# Nanobody design against a transketolase C-terminal domain

The target was a transketolase C-terminal domain-containing protein from Bacillota, possibly just one domain of it. The site combined a helix face, a neighboring strand and nearby loops.

Target sequence: FDPKADWQLFGEEQAPVVLVTYGRICSEVISAMELLQQQGISAAVIKLGRILPLPQQAVQAALKAQDVFFVEEGIKNGGIGQLFGQALLEQDYKGRYRIAAVDNRFIEQATVARATTLAGLDANGIADSCLRWLG

Starting nanobody: QVQLQESGGGLVQPGGSLRLSCAASGLTGPPAISSWYRQAPGKERELVATTRAADGSTQYADSVKGRFTISRDNAKNTVSLQMNSLKPEDTAVYYCNLLAEDGYDYAFYWGQGTQVTVSS

Structure prediction before any mutation:
């Protein structure tokens, strides 16, 4: 583990399901990956350590996935998930892509942990969303 | 449920023009990114043109730059591709792709494709 890395992969190499994230919710996303693995789903997490500019190797790593699920705290329109999606499209990504983002109206006057749970972005909420997306 | 429908394909002579249209239903807001892709027989799908809602910017594949124009109508949730000075090399199935929201989340949505054939 290198906390200064531009990006990092957790879980199976070339997993068909890839979750992409950055920032403080990364621990919830990694836990969500583990929940998916307990359900028999081969999944990995790409953690972005630098987002401007996006690490191109992280985009390349996600291109092999059949499903990419971006999880972030922030505004849906104009967020980092939108930029990551643009980078995938520019590299002719052919899989499915979904961005889950927290609307800041739901976090008001709550602790970070409680706000994350209320928005459905704790580990269980993220895993449930992925399972519904996957079918 | 988000659904995309392409139209405007067909058979045209070299040097001719076509206008493709992609109509979307089921969106809860304007697409963040609207793109056209094409796939010729035996080739990989390639990006043709893209436009971004955030700043209105456009990008084109080098092979179509100056001949094709992407445009969008946010009120009707349509994206169009004006194709001028068509060449046999432009023969392909053209696909619409949107990065768009269906409520809380953004996702990629694809159309079924429309055939463009440029032949003398």
């Amino acid at each position: 583990f290198d906390p200064k890395a531009d990006w990092q992969l957790f879980g199976e190499e070339q997993a068909p399901v890839v979750l992409v994230t950055y920032g403080r919710i990364c621990s919830e996303v990694i836990s969500a990956m583990e929940l998916l693995q307990q359900q028999g789903i081969s999944a990995a997490v790409i953690k972005l350590g630098r987002i401007l500019p996006l690490p191109q190797q992280a985009v390349q790593a996600a291109l092999k996935a059949q499903d990419v699920f971006f999880v972030e705290e922030g505004i849906k329109n104009g967020g980092i998930g939108q930029l990551f999606g643009q980078a995938l499209l520019e590299q002719d990504y052919k899989g499915r892509y979904r961005i889950a983002a927290v609307d800041n109206r739901f976090i008001e006057q709550a602790t970070v942990a409680r706000a994350t749970t209320l928005a459905g972005l704790d580990a269980n909420g993220i895993a449930d969303s992925c399972l519904r997306w996957l079918g | 449920q988000v659904q995309l429908q392409e139209s405007g394909g067909g058979l045209v002579q070299p040097g001719g023009s076509l206008r493709l249209s992609c109509a979307a239903s089921g969106l809860t807001g304007p697409p963040a990114i609207s793109s056209w892709y094409r796939q010729a027989p035996g080739k990989e799908r390639e990006l043709v043109a893209t436009t971004r809602a955030a700043d209105g910017s456009t990008q084109y594949a080098d092979s179509v730059k100056g001949r094709f124009t992407i445009s969008r109508d946010n009120a009707k949730n349509t994206v169009s591709l004006q194709m001028n000075s068509l060449k046999p090399e432009d023969t392909a199935v053209y696909y619409c792709n949107l990065l768009a929201e269906d409520g809380y989340d953004y996702a990629f949505y694809w159309g079924q494709g429309t055939q463009v054939t440029v032949s003398s």

Both chains are numbered sequentially, without an antibody numbering scheme. All structures and outcomes here were computed, and none was measured.

At the start, the binder's CDR3 paired its backbone with target strand residues Y97 and I99, while CDR1 and CDR2 rested against helix residues Q82, Q86 and L89.

## Trial 1: Y106R

Binder Y106 packed against target K76 and I99 and shared a backbone hydrogen bond with I99. With arginine there, the design ranked worse and had no reliable pose. A positive charge may have been unwelcome so close to K76.

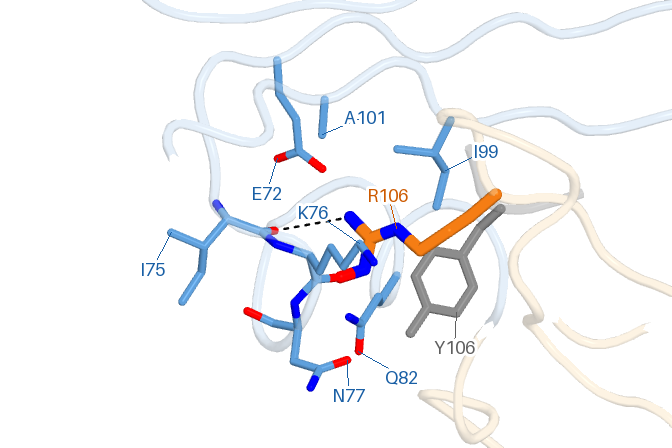
Y106R near target K76, Q82 and I99, with the old side chain gray, the new one orange and target residues blue. The close-ups each come from a single predicted structure, whose polar contacts are dashed; only those that persist from model to model count as bonds in the text.

## Trial 2: R52P+Y106E

Binder R52 lay against target Q86, and Y106 against K76 and I99. The pair was predicted to improve binding and became the best design so far. P52 made no lasting contact, while E106 kept the backbone bond to I99 and hydrogen-bonded to Q82. An acid plausibly suited this polar spot beside K76, though either replacement could have contributed.

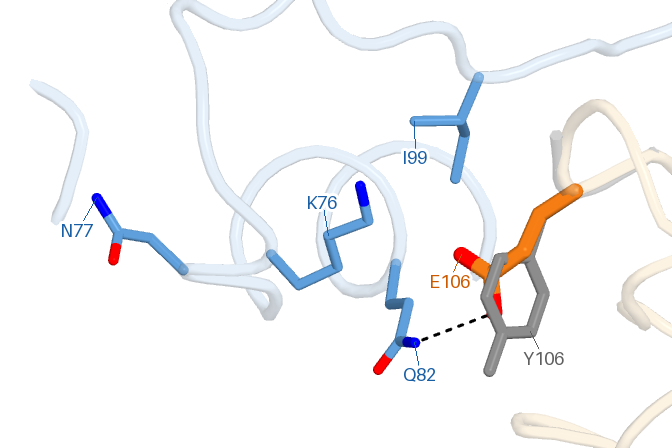
Y106E with target K76, N77, Q82 and I99.

## Trial 3: I33L+L99M+D105P+E106Y

Binder I33 touched target Q86, L99 and E106 both contacted Q82 and I99, and D105 formed a salt bridge with R98. This variant ranked far worse, with no dependable pose. Proline may have distorted the paired CDR3 backbone as well as removing a charge, but no replacement was isolated.

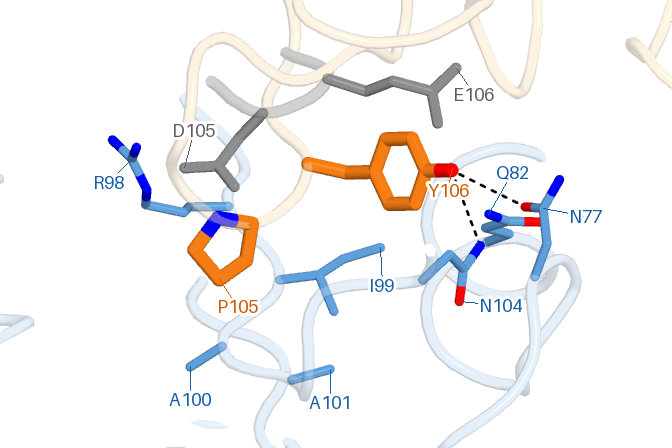
E106Y and D105P near target Q82, R98 and I99.

## Trial 4: I33L+F108M

Binder I33 rested on target Q86. F108 covered G85, L89 and Y97 and was backbone-bonded to Y97. The replacements were predicted to be very harmful, leaving the pose uncertain. Both preserved hydrophobicity, so shape probably mattered at one or both positions.

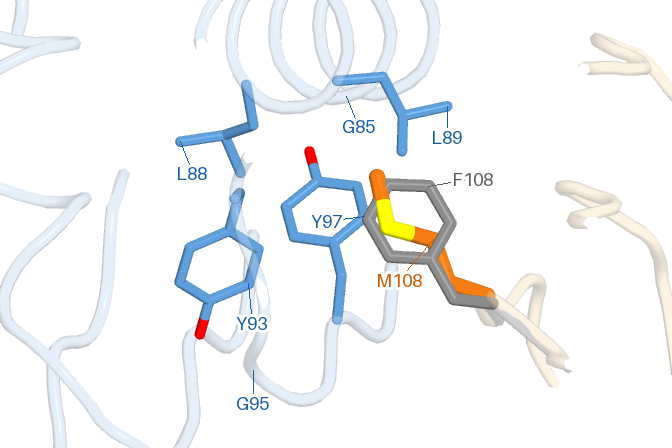
F108M among target G85, L89 and Y97.

## Trial 5: N97S+L99V+D105E+F108Q

Binder N97 grazed target L89, L99 packed on Q82 and I99, D105 paired with R98, and F108 lay over G85, L89 and Y97. Predicted binding was far weaker, and no clear pose emerged. Smaller side chains and a polar glutamine may have left the hydrophobic patch poorly covered.

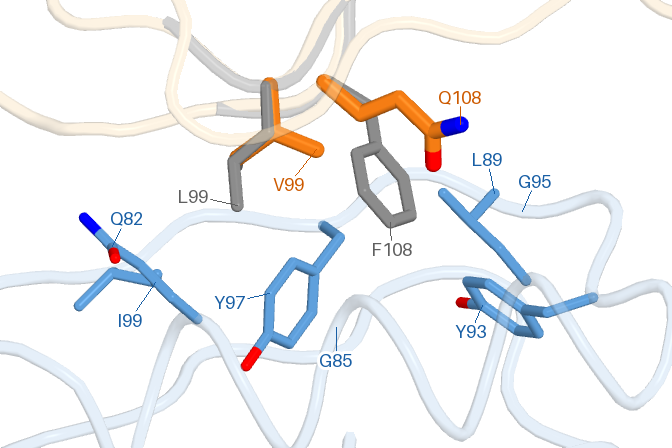
F108Q and L99V near target Q82, G85 and Y97, with the variant laid onto the earlier design's pose.

## Trial 6: D102Y+Y104D+F108L+Y109I

Binder D102 formed a salt bridge with target R98, Y104 and Y109 brushed R132 and R98 respectively, and F108 occupied the patch around G85. The design ranked far worse and could not be placed reliably. Removal of the F108 ring was again a suspect, though never tested alone.

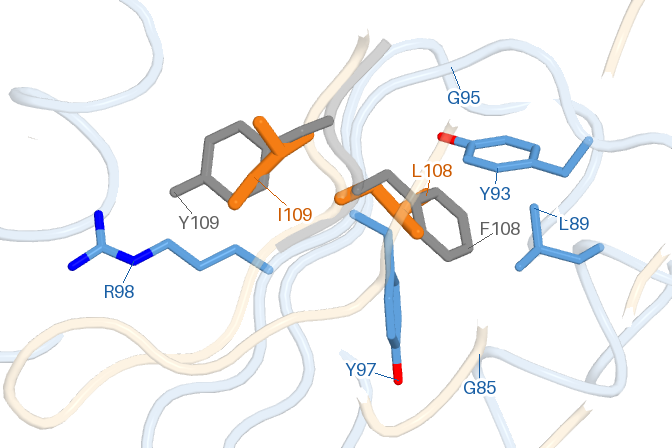
F108L and Y109I near target G85, Y97 and R98.

## Trial 7: D102Q+D105A

Both binder aspartates formed salt bridges with target R98. Neutralizing them was predicted to impair binding. Q102 had no persistent contact and A105 merely packed on R98, suggesting that this arginine favored at least one acidic partner.

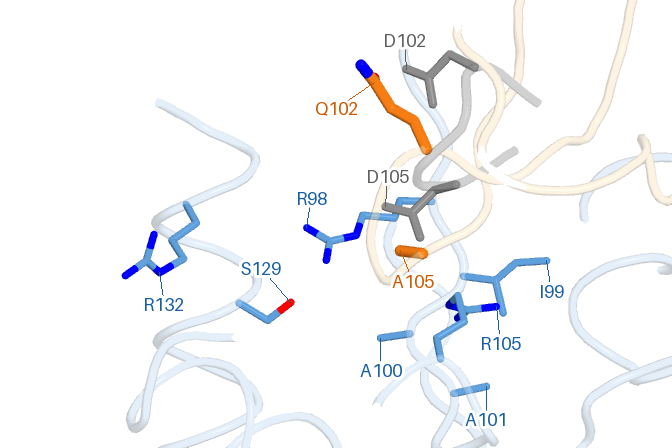
D105A and D102Q around target R98, I99 and A100.

## Trial 8: A32V+T50E+D105F+Y109F

Binder A32 packed on target Q82, T50 skimmed Q86, D105 paired with R98, and Y109 lightly touched R98. Together the replacements were predicted to be strongly harmful, and the pose became unreliable. Crowding at Q82, an acid near target E90 and the lost salt bridge were all possible causes.

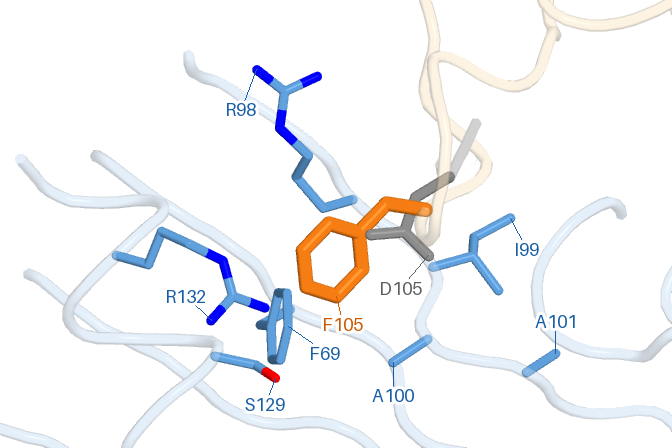
D105F near target R98, I99 and A100.

## Trial 9: N97M+E101R+D102E+Y109R

Binder N97 and Y109 only grazed target L89 and R98 respectively, E101 had no stable contact, and D102 paired with R98. The variant ranked better and was carried forward.

M97 packed on target L89 and R109 on W133, while R101 brushed N77 and E102 brushed W133. The salt bridge from position 102 disappeared, as did binder Y37's packing on L89 and E106's hydrogen bond to Q82. Long side chains reaching hydrophobic surfaces may have outweighed these losses, but the credit could not be divided.

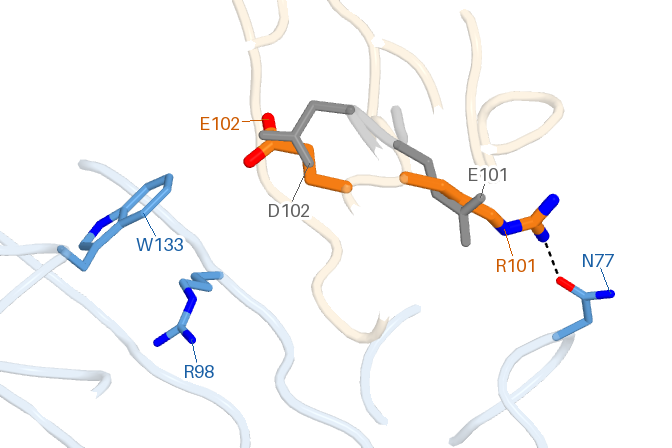
E101R and D102E with target N77, R98 and W133.

## Trial 10: T50Y

Binder T50, in CDR2, had no consistent target contact at this stage. With tyrosine, the design was predicted to bind far more tightly and became the best design so far.

Y50 packed on target Q86, L89 and E90 and hydrogen-bonded to E90. Binder L47 reached L89, and A53 gained packing on Q82 and a backbone hydrogen bond to Q86, although F108 lost touch with L89. The ring probably filled space over the helix that threonine could not reach.

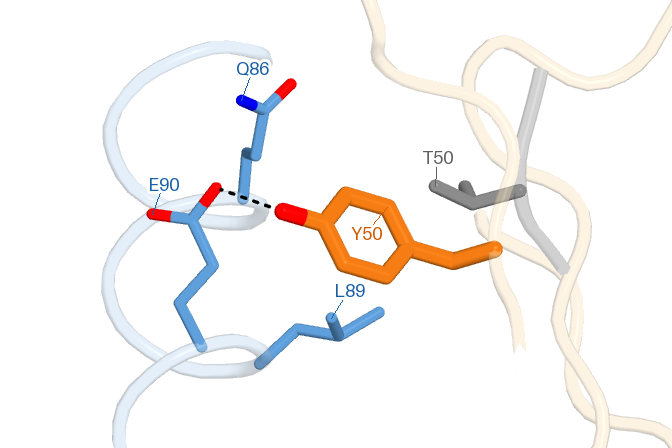
T50Y against target Q86, L89 and E90.

## Trial 11: I33N

Binder I33, in CDR1, packed on target Q86. Asparagine alone ranked far worse and gave no trustworthy pose. The branched, nonpolar isoleucine may have both fitted the helix and supported its own loop.

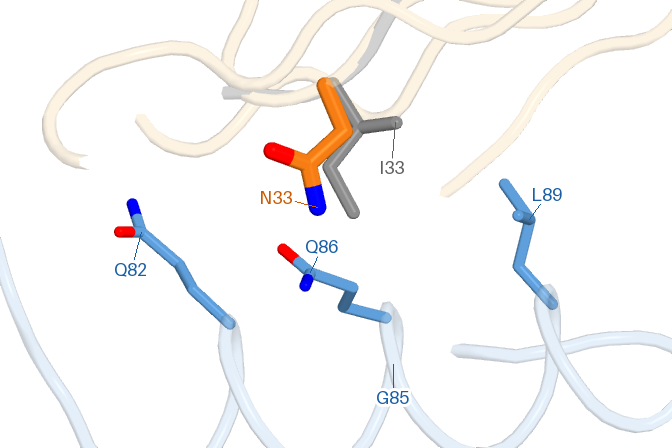
I33N near target Q86 and L89, with the variant laid onto the earlier design's pose.

## Trial 12: I33S+Y104E

Binder I33 contacted target Q86, and Y104 now lay against D103. The pair was predicted to impair binding severely, with no settled pose. Losing isoleucine might have sufficed, and E104 may also have been repelled by D103.

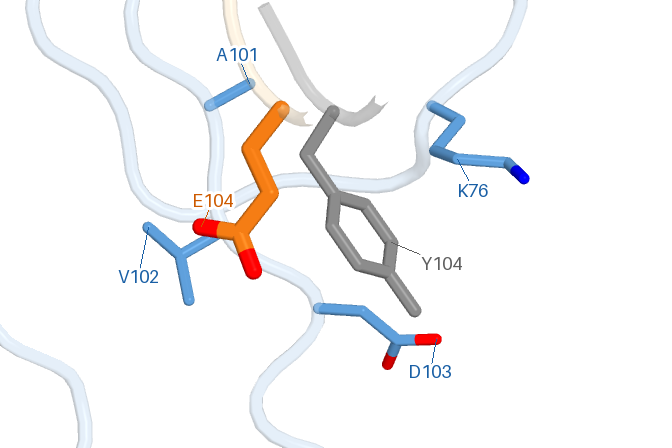
Y104E near target K76 and D103, with the variant laid onto the earlier design's pose.

## Trial 13: Y50F

Binder Y50 covered target Q86, L89 and E90, hydrogen-bonding to the last. Removing its hydroxyl was predicted to be harmful. F50 still packed on Q86 and E90 but lost the hydrogen bond and the L89 contact, and a salt bridge from binder E44 to target K94 also disappeared. The hydroxyl probably helped hold the ring in place.

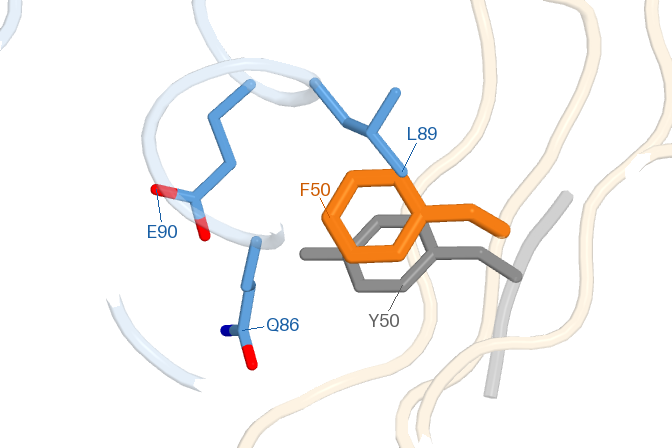
Y50F with target Q86, L89 and E90.

## Trial 14: Y50L+A54V+Y104M+D105F

Binder Y50 spanned target Q86, L89 and E90, A54 grazed Q86, Y104 packed on D103, and D105 paired with R98. This design was predicted to bind more weakly.

L50 touched only target L89, V54 met L83, M104 skimmed I99 through D103, and F105 packed on R98 and A100. Other contacts shifted, including a new hydrogen bond from binder Q59 to E90. The added packing apparently did not make up for losing the tyrosine and the salt bridge.

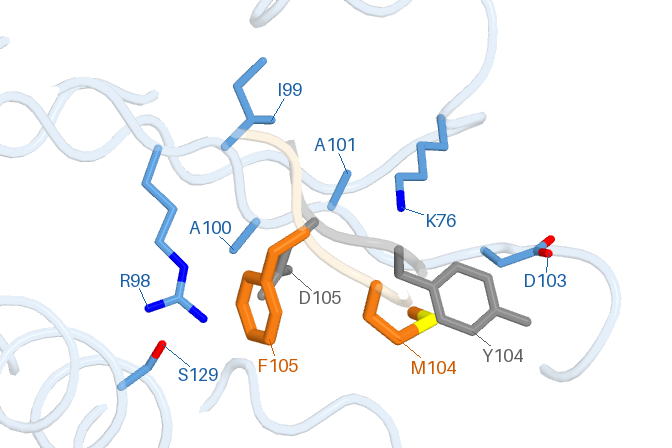
Y104M and D105F near target R98, A100 and D103.

## Trial 15: Y104V+F108P

Binder Y104 rested on target D103, while F108 packed on G85 and Y97 and was backbone-bonded to Y97. The variant ranked far worse and lacked a credible pose. Proline has neither an aromatic ring nor a backbone NH, so it probably disrupted packing and strand pairing, although Y104V may have contributed.

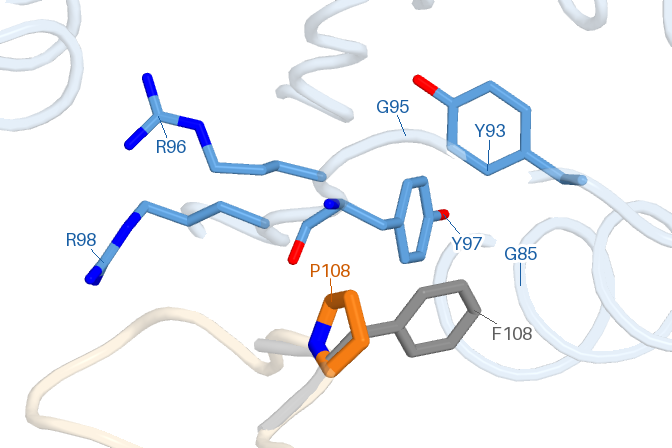
F108P near target G85 and Y97, with the variant laid onto the earlier design's pose.

## Trial 16: I33P

Binder I33 sat against target Q86. Proline was predicted to be very harmful, and no reliable pose remained. Since proline is also nonpolar, isoleucine's shape or backbone preference likely mattered.

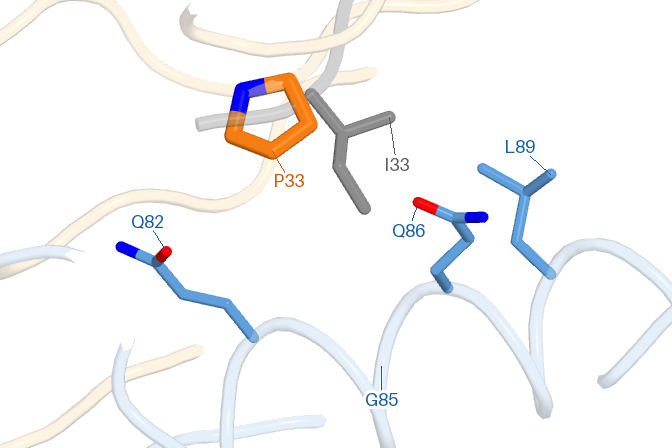
I33P near target Q82, Q86 and L89, with the variant laid onto the earlier design's pose.

## Trial 17: P52R+E102D+E106Y+R109Y

These replacements restored starting residues. Binder P52 grazed target Q86, E102 had no regular contact, E106 packed on I99 and again hydrogen-bonded to Q82, and R109 lay on W133. The design ranked far worse.

R52 hydrogen-bonded to target Q86 and Y106 to N77, but D102 and Y109 made no lasting contact. Binder A53 lost its hold on the helix, and A107 left W133. Despite several new hydrogen bonds, losing contacts with Q82 and W133 probably cost more.

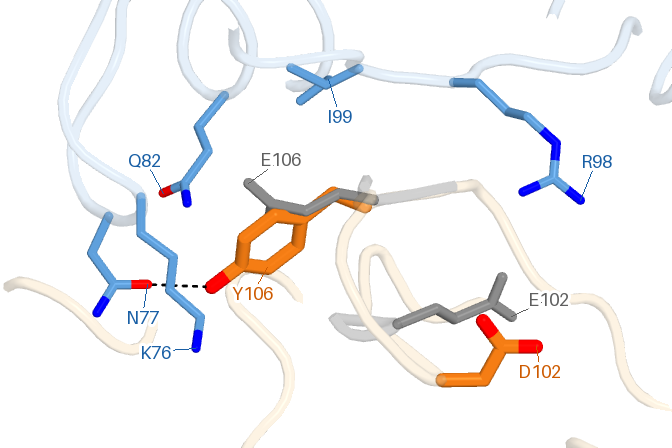
E106Y and E102D near target N77, Q82 and R98.

## The final design and what the target favors

The overall best came from trial 10 and ranked far better than the start, with a confidently predicted interface. It carried T50Y+R52P+N97M+E101R+D102E+Y106E+Y109R.

Final sequence: QVQLQESGGGLVQPGGSLRLSCAASGLTGPPAISSWYRQAPGKERELVAYTPAADGSTQYADSVKGRFTISRDNAKNTVSLQMNSLKPEDTAVYYCMLLAREGYDEAFRWGQGTQVTVSS

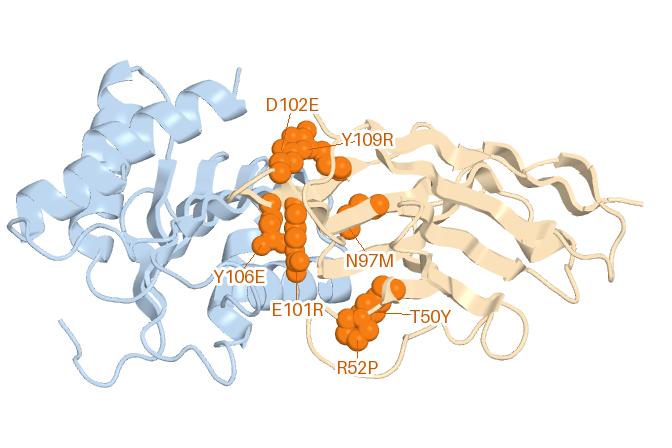
The whole final complex, with the target pale blue, the binder pale orange and side chains that differ from the start as orange spheres.

On the target helix, the predictions favored tyrosine at binder position 50, with its ring over Q86 and L89 and its hydroxyl at E90, and isoleucine at 33. These preferences had the clearest support, from single replacements.

Along the target strand, they favored backbone pairing through binder positions 106 and 108, phenylalanine at 108 over G85 and Y97, aspartate at 105 facing R98, and glutamate at 106 beside Q82. Binder M97 on target L89 and R109 on W133 added packing. These side-chain preferences rested on combined replacements and were less certain.

The predictions argued against polar residues or proline at binder position 33, arginine at 106, proline in the paired stretch of CDR3, giving up the ring at 108, and leaving target R98 without an acidic partner.